Q: How can a small protein cover an oily patch while also satisfying the charged side chains around it? That is the problem posed by this site on a response regulator transcription factor from Jatrophihabitans sp.

The target, possibly a single domain of that protein, is: MTYTERPARLLVVEDDDDIRALFSATLHGAGYRPQVASSGQQALDQAGELVPDLVISDVSMPGLSGLDVCRALKAEPRTAATVVLLISALCTEQDREAGLQAGADDYLTKPIRPAVLVERVRSLLGALA

The starting minibinder is: PPLTRRAREEIEELKGLVSIVREVAGGIKDALRALKRRSRSEEERRRLQEMIDEVLDIELQFLQETKYMMRAIAQ

The predicted pose of the binder on its target:
């Protein structure tokens, strides 16, 4: 049992409005209350204030990619402990290695089923406890 | 580079399908939630929640696939 029993602070980063809404709805159904960001830059701005426990980010986004977001979060002391789950359409070993080199804690390939997203989020947050 | 006319037309068609799927899936989920609110049985509420989750699953799969298709067309 941890000393703190606060709600998990989640941030979902996805540039597609419909996919972002459905990821958020999925996590709401599982009892989480994520913040959402529509771009890598918005994600970094929000993370500075939120200091998320877990960021769930699409890799391929206009502007700052999910890899860029991951690198920035891990480089900043305030958010260096934030767990990062990357989601990508590409699944080559090179793509997975790039995610690991950026400091990502986990990597999932699209299409992501709601149950898989929830299970992985619970697993990653459970490892923090 | 700028999109060809054919590519623009294909992307617009996919956006139209996304709009239809979002509207239909939303309506189904709303109706199921309404039934769930009226339910007097925990078993019935669980079954209705499972149906809501199945609609969400299909909807999310569709959106992710069409996003991938539109990006591939635009390259």
């Amino acid at each position: 049992m941890t000393y703190t029993e606060r709600p998990a602070r989640l941030l979902v980063v996805e540039d597609d409005d419909d996919i972002r809404a459905l990821f958020s709805a999925t996590l709401h159904g599982a009892g989480y209350r994520p913040q959402v960001a529509s771009s890598g830059q918005q994600a970094l701005d929000q993370a500075g204030e939120l200091v998320p426990d877990l960021v769930i980010s699409d890799v391929s986004m206009p502007g700052l990619s999910g890899l860029d977001v991951c690198r920035a979060l891990k480089a900043e002391p305030r958010t260096a402990a934030t767990v990062v789950l990357l989601i990508s359409a590409l699944c080559t070993e090179q793509d997975r290695e790039a995610g690991l080199q950026a400091g990502a804690d986990d990597y999932l390939t699209k299409p992501i089923r709601p149950a898989v997203l929830v299970e992985r989020v619970r697993s990653l947050l459970g490892a923090l406890a | 580079p700028p999109l060809t006319r054919r590519a623009r037309e294909e992307i617009e068609e996919l956006k139209g399908l996304v709009s239809i799927v979002r509207e239909v899936a939303g309506g189904i989920k709303d109706a199921l939630r309404a039934l769930k609110r009226r339910s007097r049985s925990e078993e019935e509420r669980r079954r209705l929640q499972e149906m809501i989750d199945e609609v969400l699953d299909i909807e999310l799969q569709f959106l992710q696939e069409t996003k991938y298709m539109m990006r591939a067309i635009a390259q």

A: The target's I19, L22, F23 and P114 form the oily patch. Nearby lie its acidic E14, D15, D16, D18 and D58, and its basic K110 and R113. The binder approaches mainly with its second helix, laying L56, L60 and L63 on the patch and pairing K67 and R71 with acids. Every complex here is a computed model, so all outcomes are predictions rather than measurements.

Q: What does L60Y/Q64S/A74E, all on the binder's second helix, do?

A: This design is inferior to the start by the score. Y60 keeps the leucine's contacts with target L22, F23 and P114 and adds I19 and I112. However, Q64 lay against target P111 and hydrogen-bonded to the I112 backbone, whereas the short S64 only grazes I19. Position 74 stays clear of the target. Either the lost glutamine contacts or a hydroxyl in oily surroundings could be responsible.

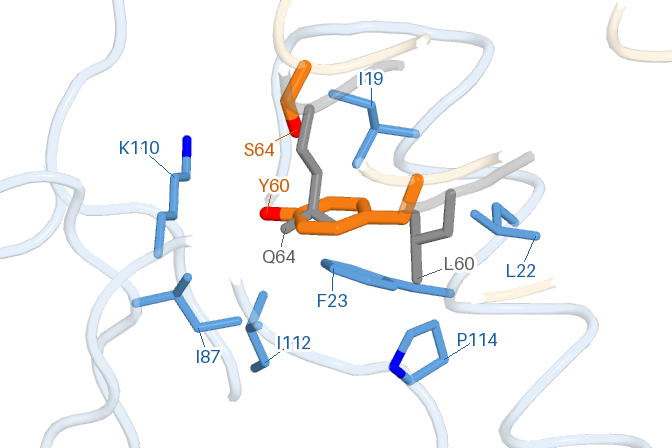
L60Y/Q64S near target I19, L22, F23, I112 and P114, with old side chains gray, new ones orange and target residues blue. In every panel, a dashed line is a polar contact in that particular model; the text counts only contacts that most of the models share.

Q: And D57N/Q64W, on the same helix?

A: By the score it is superior, and it becomes the best design so far. W64 gives up the backbone hydrogen bond but spreads across target I19, F23, K110, P111 and I112, plausibly burying more nonpolar surface. N57 rests against target R113 and P114 without the aspartate's salt bridge, and binder E54 now pairs with R113 instead. Binder V18 also meets target D18, and binder Y68 hydrogen-bonds to target K110. The two substitutions arrive together, so neither can take sole credit.

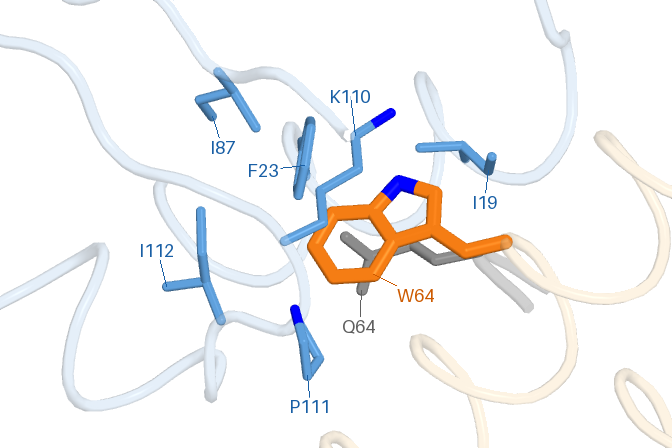
Q64W beside target I19, F23, K110, P111 and I112.

Q: How does L56V/N57D fare?

A: It is inferior to the best design so far by the score. D57 recovers its salt bridge with target R113, and V56 touches target L22 and P114 as the leucine did. Yet binder L60 leaves target P114, and binder R71 loses its hydrogen bond to the backbone of target S60. An added ion pair evidently does not guarantee a gain, though the shorter valine may be the cause of the decline.

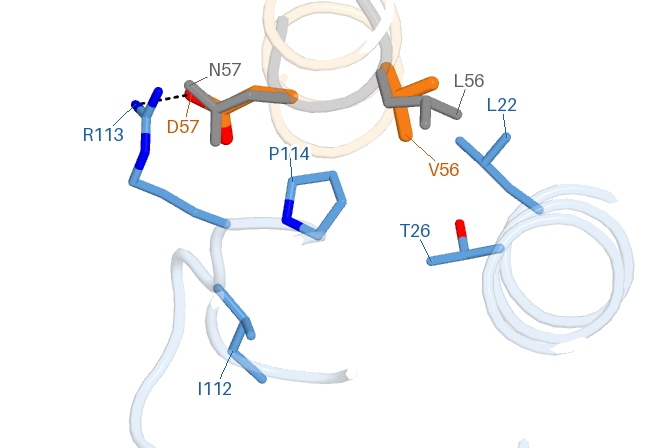
L56V/N57D with target L22, R113 and P114.

Q: What about E59D/Y68H, also on the second helix?

A: The score is essentially unchanged, and neither substitution is kept. D59 still leans on target L22 despite being one carbon shorter. H68 has no lasting contact, whereas the tyrosine touched target A89 and hydrogen-bonded to K110. Those tyrosine contacts seem to contribute little, unless the two changes offset each other.

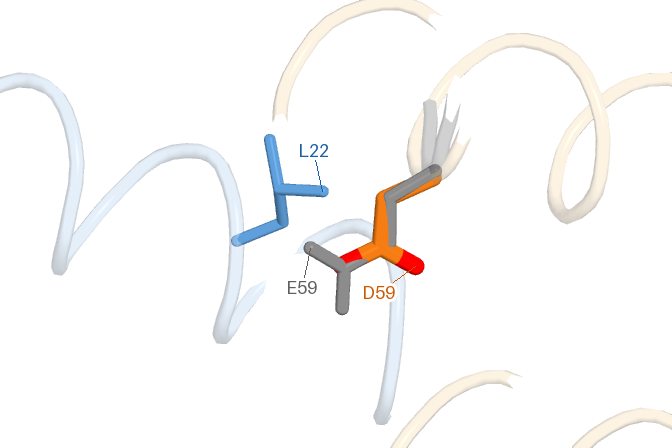
E59D next to target L22.

Q: What happens to the binder's leucines with L56M/L60F/L63M?

A: The result is far inferior by the score. F60 and M63 touch the same target residues as before, but M56 moves from target L22 and P114 to A25 and T26, and binder V18 loses target D18. All three replacements are hydrophobic, which suggests that shape matters as well as oiliness. Which one costs most is unresolved.

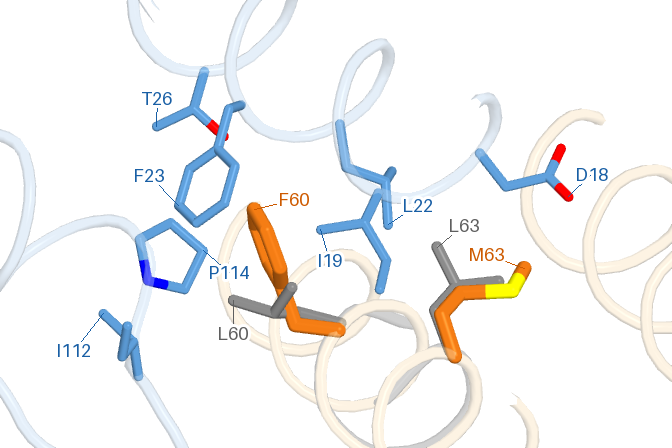
L60F/L63M among target D18, I19, L22, F23 and P114.

Q: And L56I alone?

A: By the score, that design is inferior. I56 still meets target L22 and P114, but other contacts disappear: binder V18 with target D18, binder L60 with target P114, and binder L63 with target L22. Isoleucine has leucine's atoms but branches closer to the backbone, which may change how the helix settles on the patch.

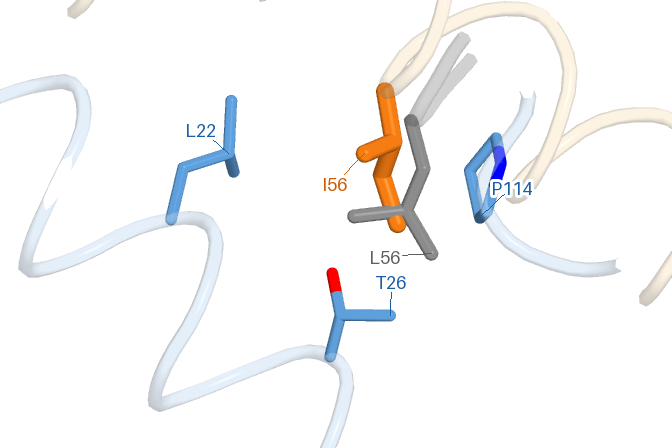
L56I near target L22, T26 and P114.

Q: What does the pair E54R/L56I give?

A: It gives a design that is far inferior by the score. The contact changes seen with L56I alone recur, and the salt bridge from binder E54 to target R113 is gone as well, with R54 finding no steady partner. The larger drop points to a cost at position 54, where a positive side chain replaces a negative one near the target's arginine.

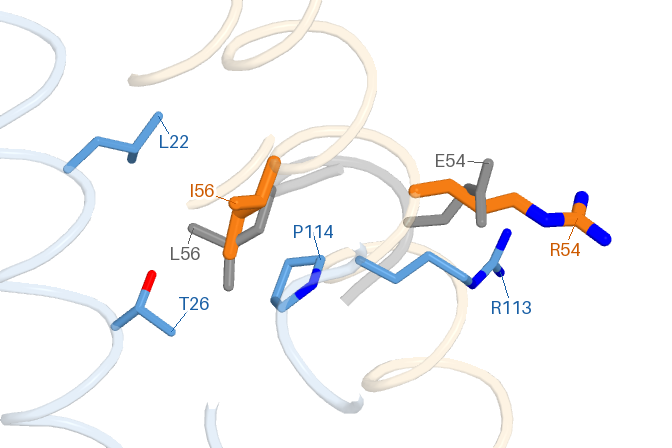
E54R/L56I with target L22, R113 and P114.

Q: How does E54M do by itself?

A: It too is far inferior by the score. Methionine cannot pair with target R113 and makes no lasting contact, while binder L63 loses target L22. A neutral replacement is costly without any charge repulsion, so the loss of the glutamate's salt bridge is the likeliest explanation common to both variants.

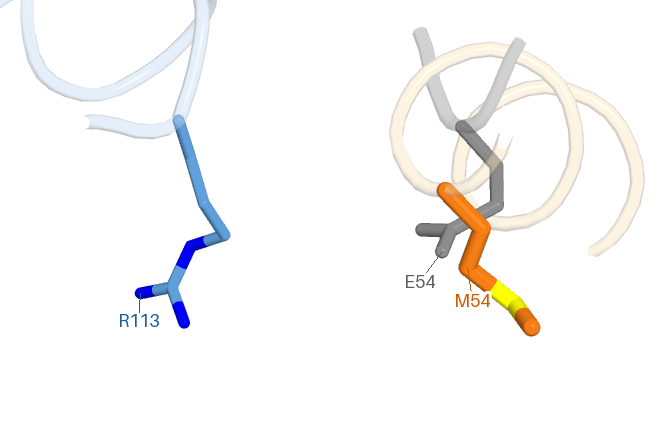
E54M and target R113.

Q: What comes of R33L, on the binder's first helix?

A: This design is superior by the score and is now the best design so far, carrying L33 along with N57 and W64. Neither the arginine nor the leucine touches the target steadily, so contacts do not explain the gain. Leucine might help the binder's own helices hold together, but that is conjecture.

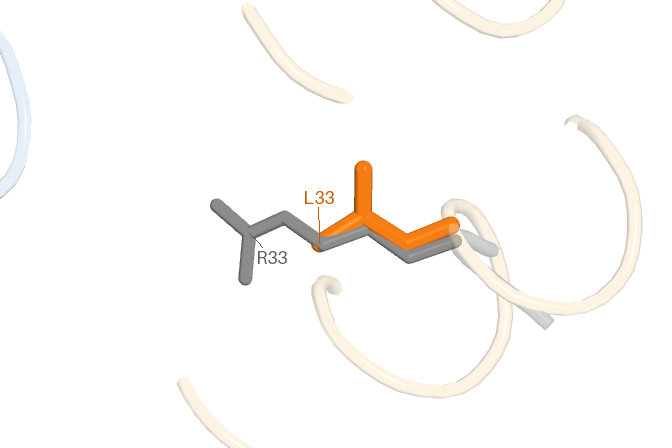
R33L, with no target residue close enough to be drawn.

Q: On the second helix, what about L56V/Q61M?

A: The score marks it as inferior. V56 touches target P114, by now the leucine's only steady partner. Q61 brushed target P111 and I112, M61 brushes only P111, and binder V18 loses target D18. Valine again accompanies a decline, though removing the polar amide at 61 could also contribute.

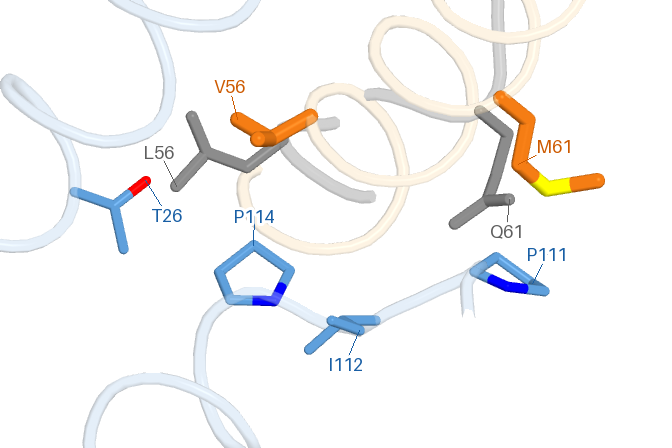
L56V/Q61M near target P111, I112 and P114.

Q: How does E23R/M51A/E65K turn out?

A: It is superior by the score, and all three substitutions join the best design so far. Position 23 is on the binder's first helix, 51 and 65 are on its second, and none has a steady target contact before or after. Replacing two acids with bases makes the binder more positive, which might suit the target's acidic cluster at a distance, and alanine favors helices. The contacts confirm neither idea, and the individual effects are unknown.

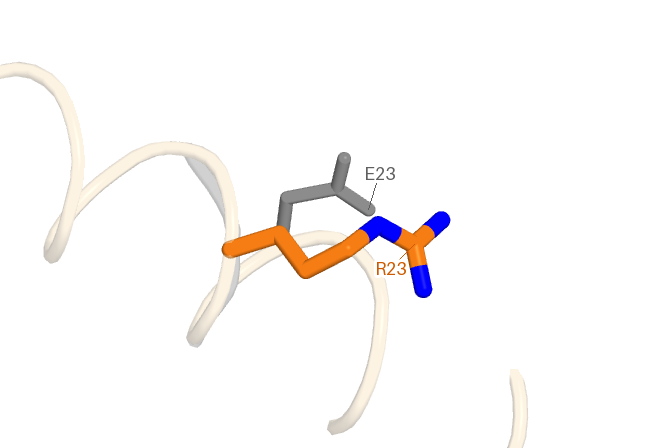
E23R, with no target residue within drawing range.

Q: And K67P, on the second helix?

A: By the score it is far inferior. The lysine formed salt bridges with target E14, D15 and D58 and lay against D16 and I19, despite the nearby positive charge of target K110. With proline the model gives no reliable placement, so the new contacts are uncertain. Proline both removes the charge and lacks the backbone NH that a helix needs, and either could account for the drop.

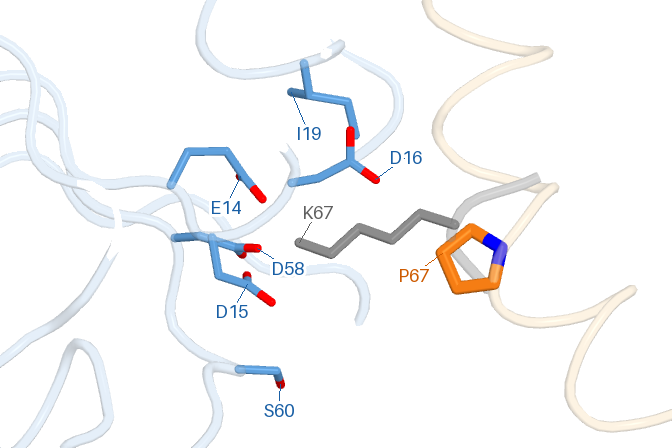
K67P by target E14, D15, D16, I19 and D58.

Q: What is the outcome for K29R/R46E/L56I?

A: That design is inferior by the score. On the first helix, R29 just reaches target L22, which the lysine did not, while position 46 on the second stays out of contact. I56 adds target L22 and A25 to P114, binder D53 gains target P114, and binder L60 trades target P114 for I19. Binder V18 loses target D18, and binder Q61 loses a hydrogen bond that it makes to the target's I112 backbone in the best design so far. The new contacts apparently do not repay the rearrangement.

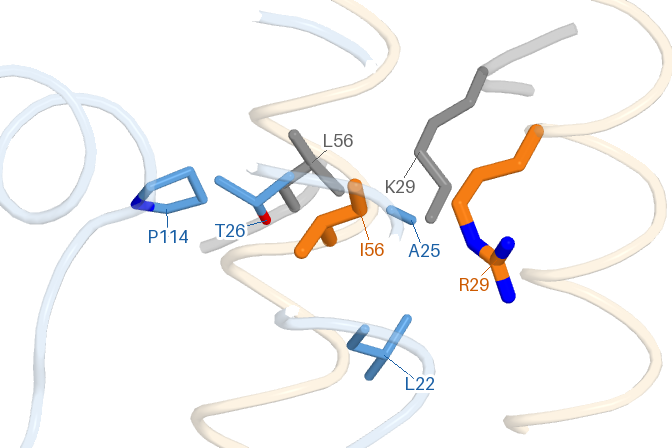
K29R/L56I with target L22, A25 and P114.

Q: What does A34S, on the first helix, change?

A: The score stays about level, and the alanine is retained. Neither residue has a steady contact with the target, and the added hydroxyl appears to be tolerated without helping.

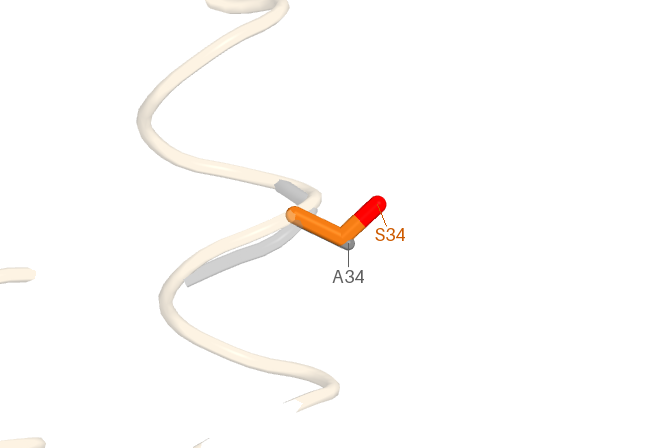
A34S, with no target residue near enough to show.

Q: How about K29R/L56I?

A: Here the design is far inferior by the score. R29 again skims target L22, and I56 spreads onto target L22 and A25. Binder L60 shifts from target P114 to I19, and the V18 and Q61 contacts are lost as before. The version with R46E falls less and has binder D53 against target P114, but position 46 makes no contact that would explain the difference. Every design with isoleucine at 56 has declined.

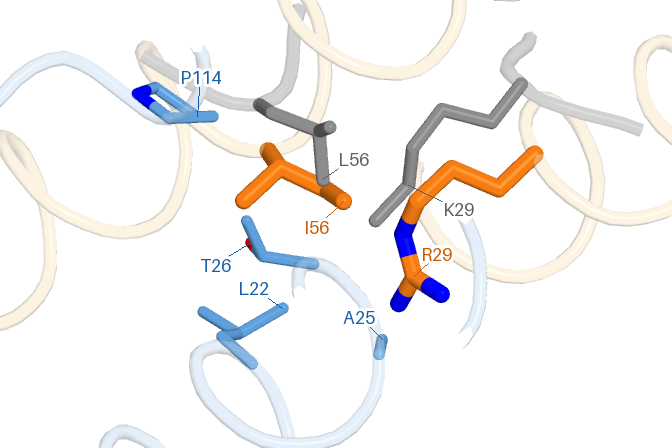
K29R/L56I beside target L22, A25, T26 and P114.

Q: What follows from A7E/Q61T?

A: A far inferior design, by the score. Binder Q61 hydrogen-bonded to the backbone of target I112, while the shorter T61 merely grazes P111. Position 7, on the first helix, is out of contact either way. The missing hydrogen bond is a plausible cause, although E7 could act through the binder's fold or overall charge.

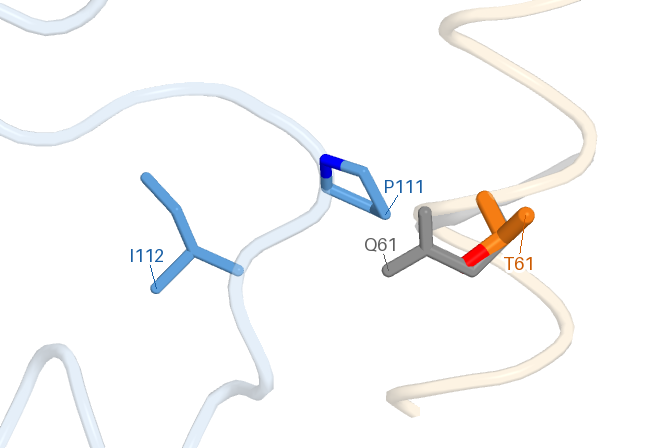
Q61T near target P111 and I112.

Q: And R22K, on the first helix?

A: By the score it is roughly equal, so the arginine stays. Lysine preserves both the packing and the salt bridge with target D18. Binder V18 loses target D18 and binder L63 loses target L22, with little effect, so those two contacts alone probably do not explain the earlier declines. Either positive side chain seems adequate here.

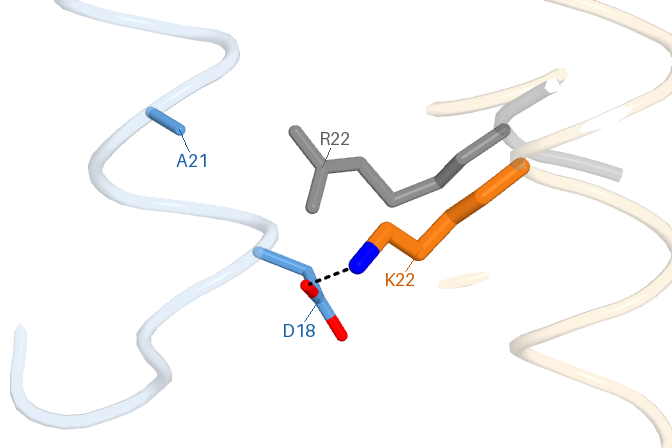
R22K with target D18 and A21.

Q: What does V18I/E42P/A72R do?

A: It is far inferior by the score. On the first helix, I18 only brushes target D18, against which the valine sat. Positions 42 and 72 on the second helix remain out of contact. Binder K67, however, leaves target E14, D15 and I19 and forms salt bridges with D16 and D18 instead. That displacement may be the cost, but it cannot be assigned to one substitution.

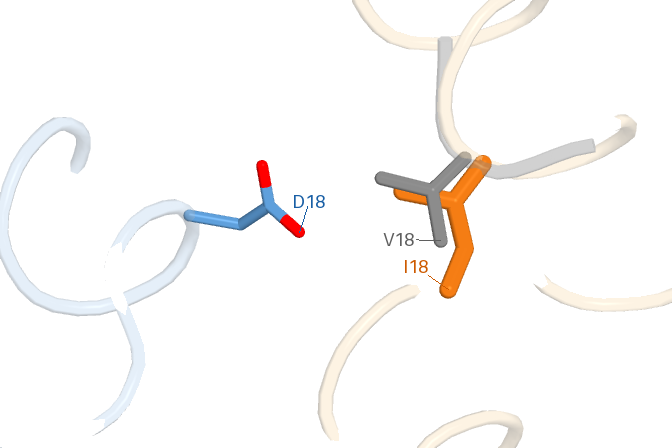
V18I beside target D18.

Q: Which design is best overall?

A: The one carrying E23R/R33L/M51A/D57N/Q64W/E65K. It is far superior to the start by the score, and its interface is predicted with confidence.

Its sequence is: PPLTRRAREEIEELKGLVSIVRRVAGGIKDALLALKRRSRSEEERRRLQEAIDEVLNIELQFLWKTKYMMRAIAQ

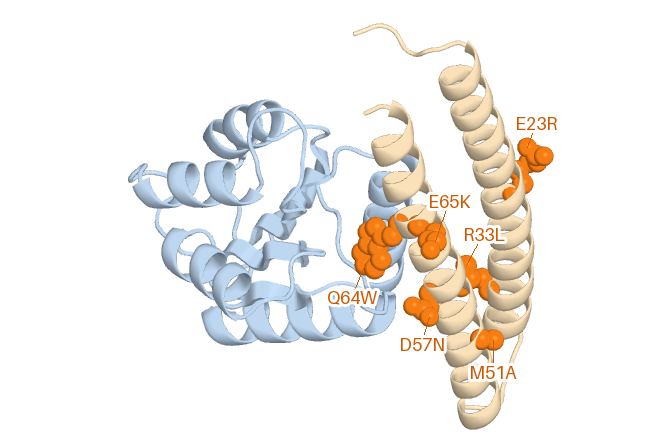
The whole final complex, with the target pale blue, the binder pale orange and side chains that differ from the start as orange spheres.

Q: What does this target want from a binder?

A: The predictions favor a helix with an oily center and matching charges on either side. Binder leucines at 56, 60 and 63 together cover target I19, L22, F23 and P114, and a broad tryptophan at 64 spans target I19 and K110 through I112. An acid at binder 54 pairs with target R113, with a neutral N57 alongside, and binder Q61 reaches the target's I112 backbone. Binder K67 and R71 meet the target's acidic cluster, while arginine or lysine at binder 22 serves target D18. Positions away from the interface also affect the predictions, for less certain reasons.

The models argue against removing the acid at 54, placing isoleucine at 56 or putting proline at 67. With less certainty, since they come in combinations, they disfavor valine at 56, replacing the three leucines with larger or more flexible residues, and giving up the glutamine at 61.